# Side-chain variants of a helical minibinder against an ATG17-like domain protein

The starting design is a 78-residue minibinder that lays two helices along a helical surface of its target, a bacterial autophagy protein ATG17-like domain-containing protein. All structures and binding effects described here are inferred by computation, not observed in experiments.

Target sequence: MTPSEYQQLVEFLGPRFTQIDQRFTQIDQRFIQIDQRFTQIDRALGVLSDDLADLRREMLGHFDEIYRRLERLEQEYQAITQALRRIEAGLADERRRREIIERDLAELKRYVAALQARIEEIEQRLAD

Starting design: SNNGGEKISFREFLRREAQALRKFADGLKALVEQLESAAKRLFAGEAADDEIRRIKNSFLELTAENRRDIAEVVDAYF

Predicted structure:
């Protein structure tokens, strides 16, 4: 190879190697951007996971409250039924009829007042 | 149930529960007043046994109605 041929080859290849280096630099920059996007995705997934755990905890609390309200209401239905049975039995016993009936009527009035108070409590809670 | 697939919030559950309980409380108050009046007539020696039995049955029907109303609210939530 002549010196002139060697010089022509170097002048031809030099820019090609520079262009290859620039492309590798661009590839490296793209990988940096990809890593940054994966970091952002990981943060978003963490927030979503925490939000789902909070929602689950809130829903379970509401389920528990609903079941407690249903249990209380069922107990009240049974108490009303028992008070009515005592009133009926009291009417059959003439010797104690008046005192038993008046006491059990007062109990039914207290259940009405308790329901009215619960309605007011719910309405106050909904206003807040 | 028949809610079409969209569930109500817990706040709406409480609102509907309050509505159902208001109907129940209003009905109970009216029936207690009727029962008190019928009992006073019975103590005065009047025939009121059939009226008291009818009022008792009305209490049972009112309780059953409230149970159904509450079940509908629960089904709308769950």
């Amino acid at each position: 190879m002549t010196p002139s041929e060697y010089q022509q080859l170097v002048e031809f290849l030099g820019p090609r190697f520079t262009q290859i280096d620039q492309r590798f630099t661009q590839i490296d920059q793209r990988f940096i951007q990809i890593d940054q996007r994966f970091t952002q995705i990981d943060r978003a997934l963490g927030v979503l996971s925490d939000d789902l755990a909070d929602l689950r905890r809130e829903m379970l609390g509401h389920f528990d409250e609903i079941y407690r309200r249903l249990e209380r209401l069922e107990q009240e239905y049974q108490a009303i039924t028992q008070a009515l049975r005592r009133i009926e039995a009291g009417l059959a016993d003439e010797r104690r009829r008046r005192e038993i009936i008046e006491r059990d009527l007062a109990e039914l009035k207290r259940y009405v007042a308790a329901l009215q108070a619960r309605i007011e409590e719910i309405e106050q809670r909904l206003a807040d | 149930s028949n809610n079409g697939g969209e569930k109500i919030s817990f706040r709406e559950f409480l609102r509907r529960e309050a509505q159902a309980l208001r109907k129940f409380a209003d009905g109970l108050k009216a029936l207690v007043e009727q029962l008190e009046s019928a009992a006073k007539r019975l103590f005065a020696g009047e025939a009121a046994d059939d009226e008291i039995r009818r009022i008792k049955n009305s209490f049972l029907e009112l309780t059953a109605e409230n149970r159904r109303d509450i079940a509908e609210v629960v089904d709308a939530y769950f």

Binder helix 1 runs mainly along target residues 98 to 126, while helix 2 follows target residues 66 to 91. The interface is long and largely hydrophobic, with salt bridges from binder E17, R22, E36, K56 and R67 to target R69, E123, K109, E88 and E74, respectively. Each step applies mutations to the incumbent, the best design so far, and is compared with it. Mutated positions always belong to the binder.

## The helix faces and the binder's tail

In step 1, L14Q+R67K is evaluated for its effect on binding, and the prediction is unfavorable. Binder L14 lies against target R69 and R125, while binder R67 pairs with target E74 and touches target Y77. The variant cannot be placed reliably. Glutamine makes a nonpolar contact polar, and lysine has less reach than arginine, so either could contribute.

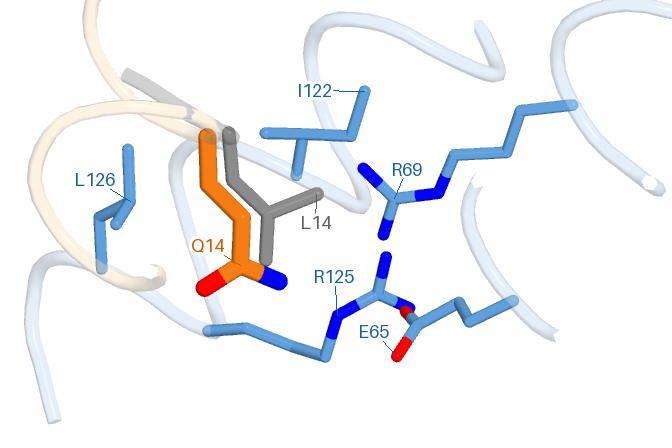
L14Q, with the old side chain in gray, the new one in orange, and target E65, R69, I122, R125 and L126 in blue. Only one of the repeated predictions is pictured each time, with dashes for its possible hydrogen bonds; the description keeps to bonds found in a majority of the models.

Relative to the incumbent, R11K+F78L in step 2 leaves the predicted association about the same and is not retained. Binder R11 touches target L126 and hydrogen-bonds to its backbone, whereas the lysine finds no steady partner. At binder position 78, leucine keeps target F63 but loses target I66. The lost contacts appear dispensable in this setting.

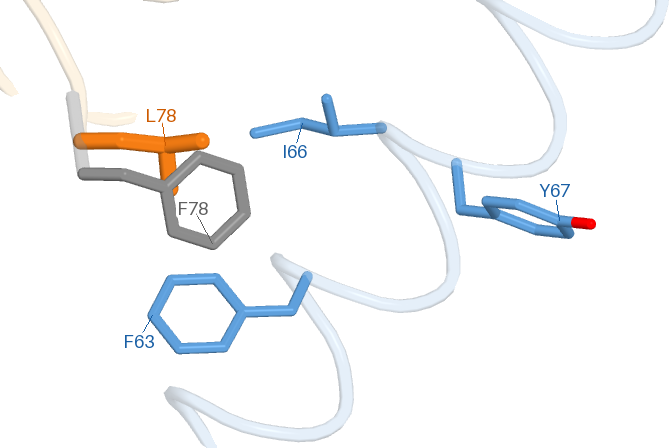
F78L beside target F63, I66 and Y67.

A18T+I70V, in step 3, leaves the design a weaker predicted binder. Binder A18 sits against target I122, and binder I70 against target L73. The variant's placement is uncertain, but threonine may crowd the first site with a branched, polar group, and the shorter valine may underfill the second.

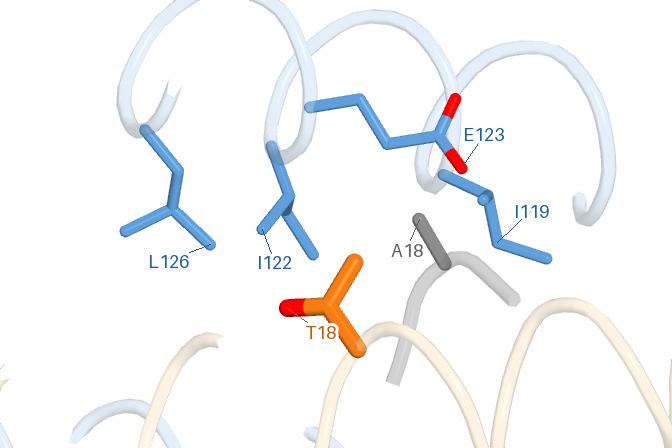
A18T near target I119, I122, E123 and L126.

In step 4, I52R+T63I pushes predicted binding upward, and the variant becomes the incumbent. Both positions keep their partners, target L91 and Y77 respectively, and binder K29 gains a contact with target V112. Isoleucine plausibly suits the tyrosine ring better than polar threonine does, while arginine's aliphatic stem can still meet a leucine. The step does not separate their contributions.

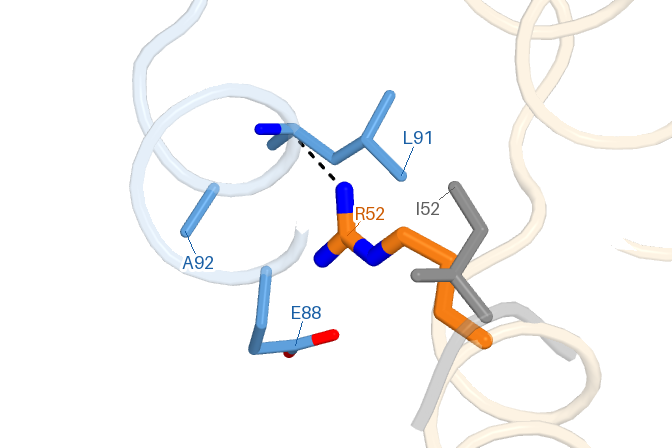
I52R with target E88, L91 and A92.

For R52N+Y77V in step 5, the computed verdict on binding is strongly unfavorable. In the incumbent, binder R52 touches target L91, and binder Y77 covers target F63 and I66. No dependable arrangement emerges for the variant. Both replacements are smaller and may strip hydrophobic coverage from opposite ends of the interface.

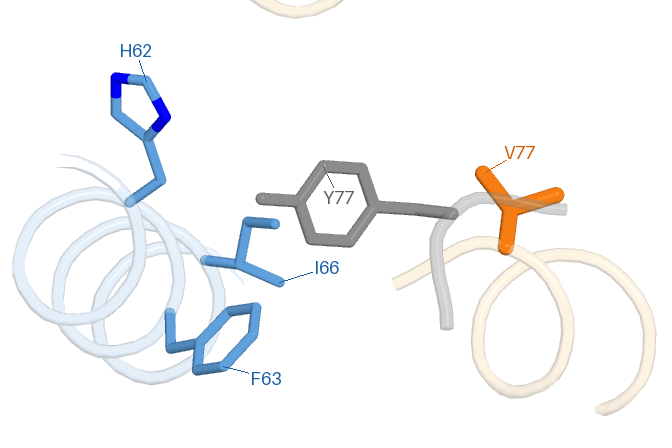
Y77V laid onto the earlier design's pose, with target H62, F63 and I66.

Compared with the incumbent, R22Y+F78Y in step 6 greatly weakens the modelled association. Binder R22 rests on target I119 and forms a salt bridge with target E123, which neutral tyrosine cannot reproduce. F78Y adds a hydroxyl to a ring that meets nonpolar target F63 and I66. The variant's geometry is unresolved, so both remain only possible causes.

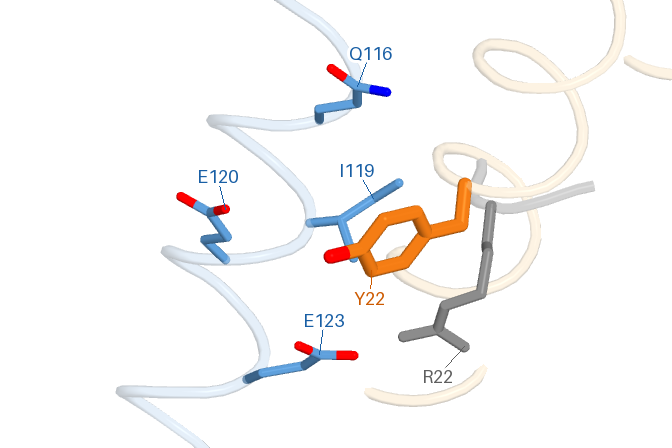
R22Y superimposed on the earlier design's pose, near target Q116, I119, E120 and E123.

## The central hydrophobic strip and its flanks

L28R+E36Y, in step 7, yields a much weaker predicted binder. Binder L28 lies between target I80 and V112, a nonpolar setting where a charge is probably costly. Binder E36 contacts target L105 and pairs with target K109, and tyrosine removes that charge complementarity. No trustworthy model of the variant complex is available to test either explanation.

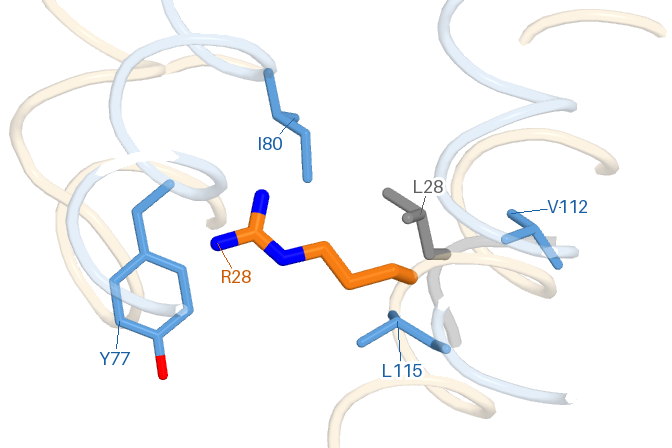
L28R laid onto the earlier design's pose, among target Y77, I80, V112 and L115.

In step 8, L21Y+I70V pushes expected binding downward. Tyrosine keeps the leucine's contacts with target L73 and I119 and adds target R118 and I122. The valine still reaches target L73, and binder E17 gains a packing contact with target R69. These contacts do not explain the decline, and they illustrate that touching more residues need not mean a better fit.

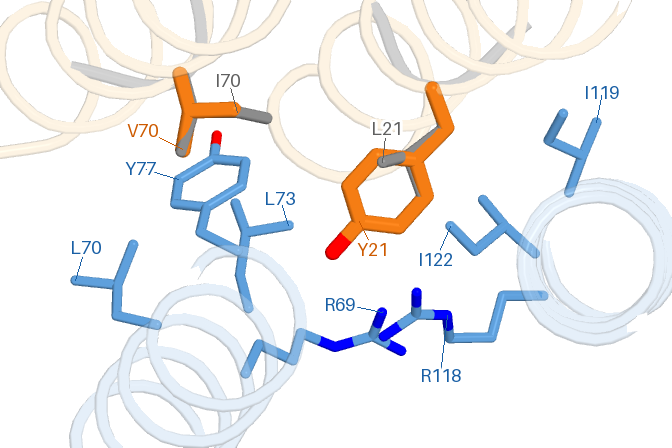
L21Y+I70V with target R69, L70, L73, Y77, R118, I119 and I122.

Step 9 evaluates A18G+K56R, and the predicted effect is neutral, so the incumbent stands. Without alanine's methyl group against target I122, glycine only grazes that residue and target I119. Arginine makes a salt bridge with target E88, which binder K56 merely touches in this incumbent. A small loss and a small gain may cancel, or neither may matter much.

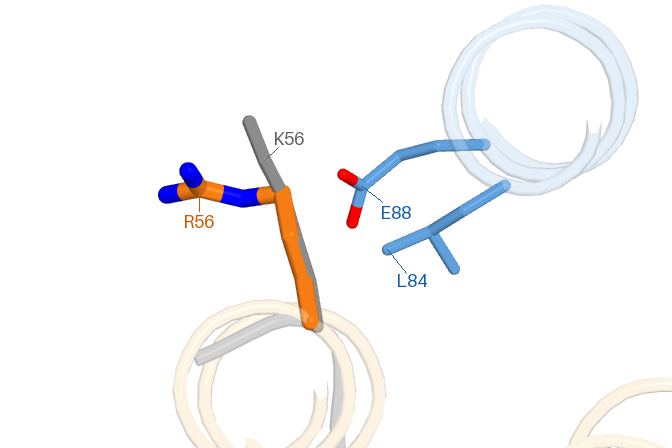
K56R beside target L84 and E88.

## The interface ends and the patch around target Y77

Relative to the incumbent, R11F+I70V in step 10 sharply weakens the predicted association. A phenylalanine side chain cannot donate arginine's hydrogen bond to the backbone of target L126, and valine offers less surface to target L73. The variant has no well-defined placement. Because the same hydrogen bond is lost without evident cost in step 2, the aromatic ring or the shortened position 70 seems a likelier cause.

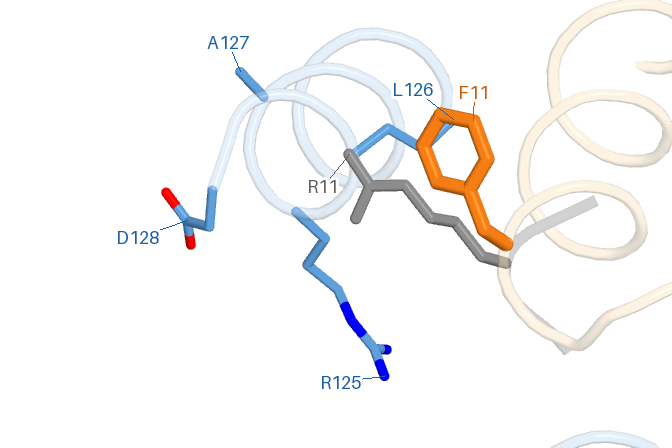
R11F overlaid on the earlier design's pose, with target R125, L126, A127 and D128.

R52H+R67G, in step 11, leaves the design a far weaker binder by prediction. Histidine still meets target L91. Glycine makes a backbone hydrogen bond to target Y77 but gives up arginine's packing there and its salt bridge with target E74. Binder L28 and F59 also lose target I80 and L108, respectively. The missing arginine side chain and glycine's poor helix propensity are plausible causes, although histidine may contribute.

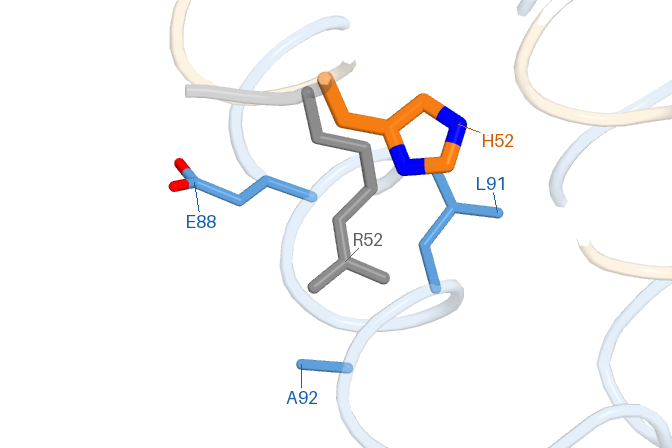
R52H near target E88, L91 and A92.

In step 12, F10T+R67W drives computed binding steeply downward. The ring of binder F10 spans target H62, E65 and I66, a surface that threonine is probably too small to cover. Tryptophan supplies bulk at binder position 67 but no charge for target E74. Both readings rest on the incumbent's contacts, since the variant's are uncertain.

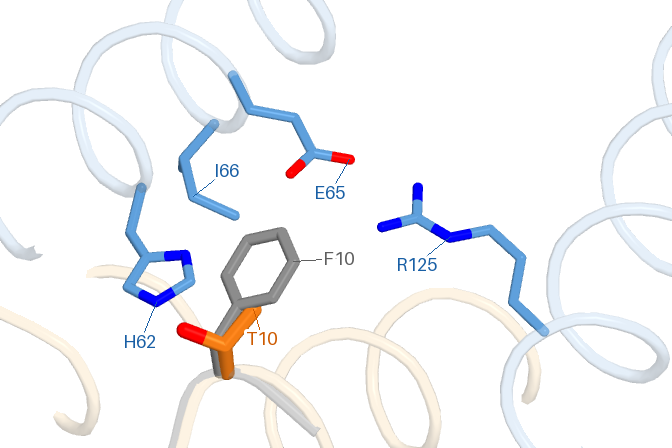
F10T with target H62, E65, I66 and R125.

For F10D+A18W in step 13, the binding prediction is strongly unfavorable. Aspartate replaces the aromatic ring with a negative charge near target E65, inviting repulsion. Tryptophan introduces a very large side chain where a methyl group already reaches target I122. Either could disrupt the fit, and no convincing bound arrangement is found.

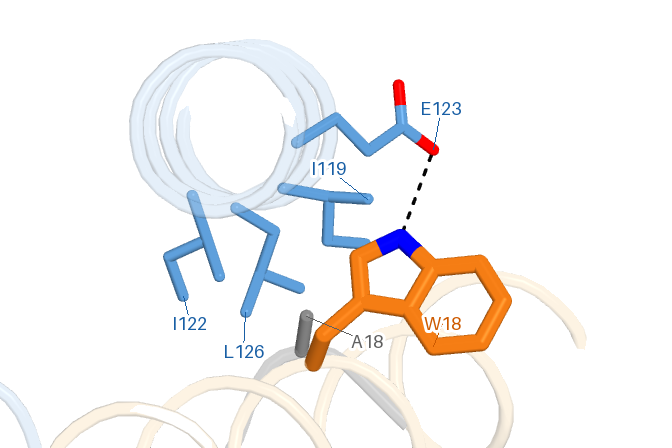
A18W beside target I119, I122, E123 and L126.

Against the incumbent, E36W+N66L in step 14 greatly weakens the expected association. The new side chains can form neither the salt bridge from binder E36 to target K109 nor the hydrogen bond from binder N66 to target Y77. Although the variant cannot be positioned with confidence, the result suggests that hydrophobic bulk is a poor substitute for at least one of these polar pairings.

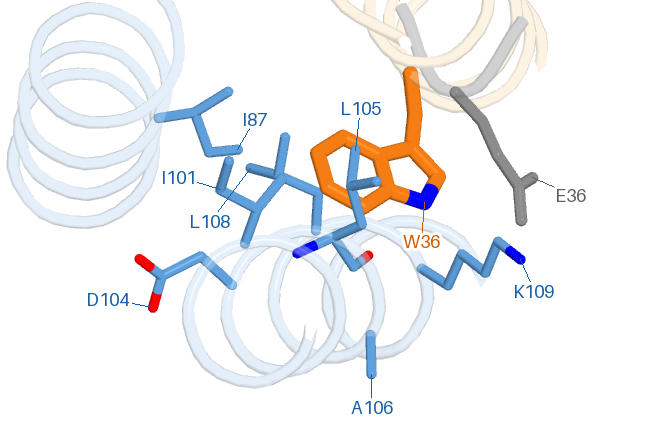
E36W laid onto the earlier design's pose, with target residues including L105, L108 and K109.

F24M+I63F, in step 15, makes a much weaker predicted binder. Binder F24 bridges target Y77, I80 and L115, and binder I63 meets the same tyrosine. The mutations exchange a rigid ring for a flexible chain at one site and add a ring at the other. This may spoil the fit around target Y77, though the new contacts cannot be assigned.

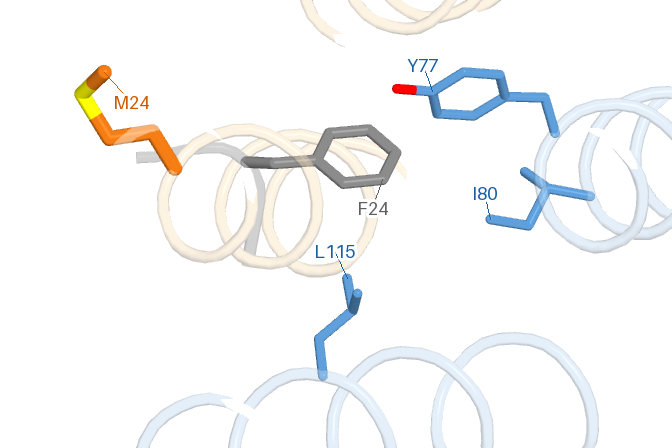
F24M superimposed on the earlier design's pose, with target Y77, I80 and L115.

In step 16, R11K+R52I pushes predicted binding strongly upward, and the variant becomes the incumbent. Lysine touches target L126 without the backbone hydrogen bond, and isoleucine keeps target L91. Binder L42, F43 and R53 gain contacts with target R97, E102 and E88, respectively. Meanwhile binder E17 loses target I122, and binder F24 and L28 lose target I80. A nonpolar residue at position 52 may seat its end of the binder better, which would point to T63I as the helpful change in step 4, but none of these mutations is tested alone.

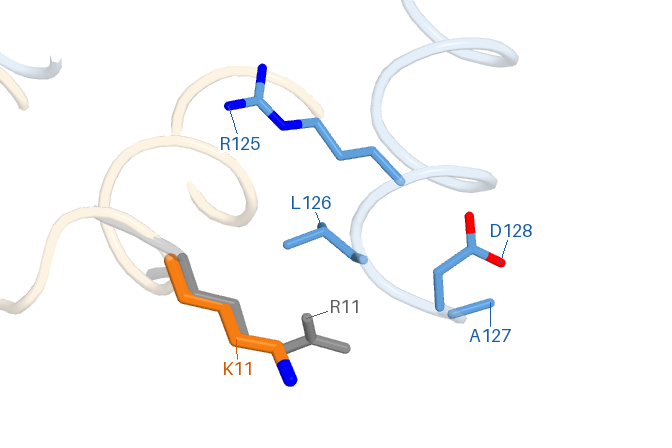
R11K near target R125, L126, A127 and D128.

## The interface as a whole

The best design is the step 16 variant, which is predicted to bind far better than the start. Because position 52 returns to isoleucine, its net change is R11K+T63I.

Final design: SNNGGEKISFKEFLRREAQALRKFADGLKALVEQLESAAKRLFAGEAADDEIRRIKNSFLELIAENRRDIAEVVDAYF

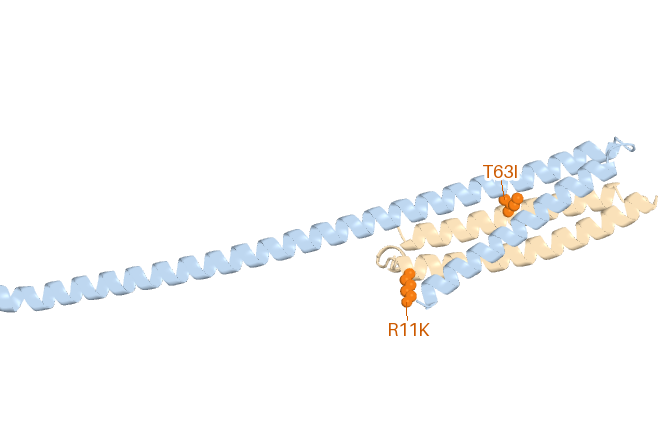
The final complex, with the target in pale blue, the binder in pale orange, and the side chains changed by R11K+T63I as orange spheres.

The predictions favor a closely fitted hydrophobic strip bordered by complementary charges, although paired mutations leave individual preferences tentative. At one end, aromatic binder F10 and Y77 cover the region around target F63 and I66. At the other, nonpolar binder I52 meets target L91. Between them, binder L21 and I70 suit target L73, while target Y77 is surrounded by binder F24, I63, N66 and R67, which combine aromatic and aliphatic packing with hydrogen bonds. Along the edges, the favored design keeps acidic binder E17 and E36 opposite target R69 and K109, and basic binder R22 and R67 opposite target E123 and E74. Either lysine or arginine appears acceptable at binder position 56, facing target E88, and position 18 seems best kept very small.

The predictions disfavor variants that shrink binder F10 or Y77, place polar or charged groups at binder L14, L21 or L28, or remove the charges at binder positions 22, 36 or 67. Every variant carrying I70V also fares worse. Extra bulk offers no general remedy, as the better predicted binders match each side chain to the size and polarity of its site.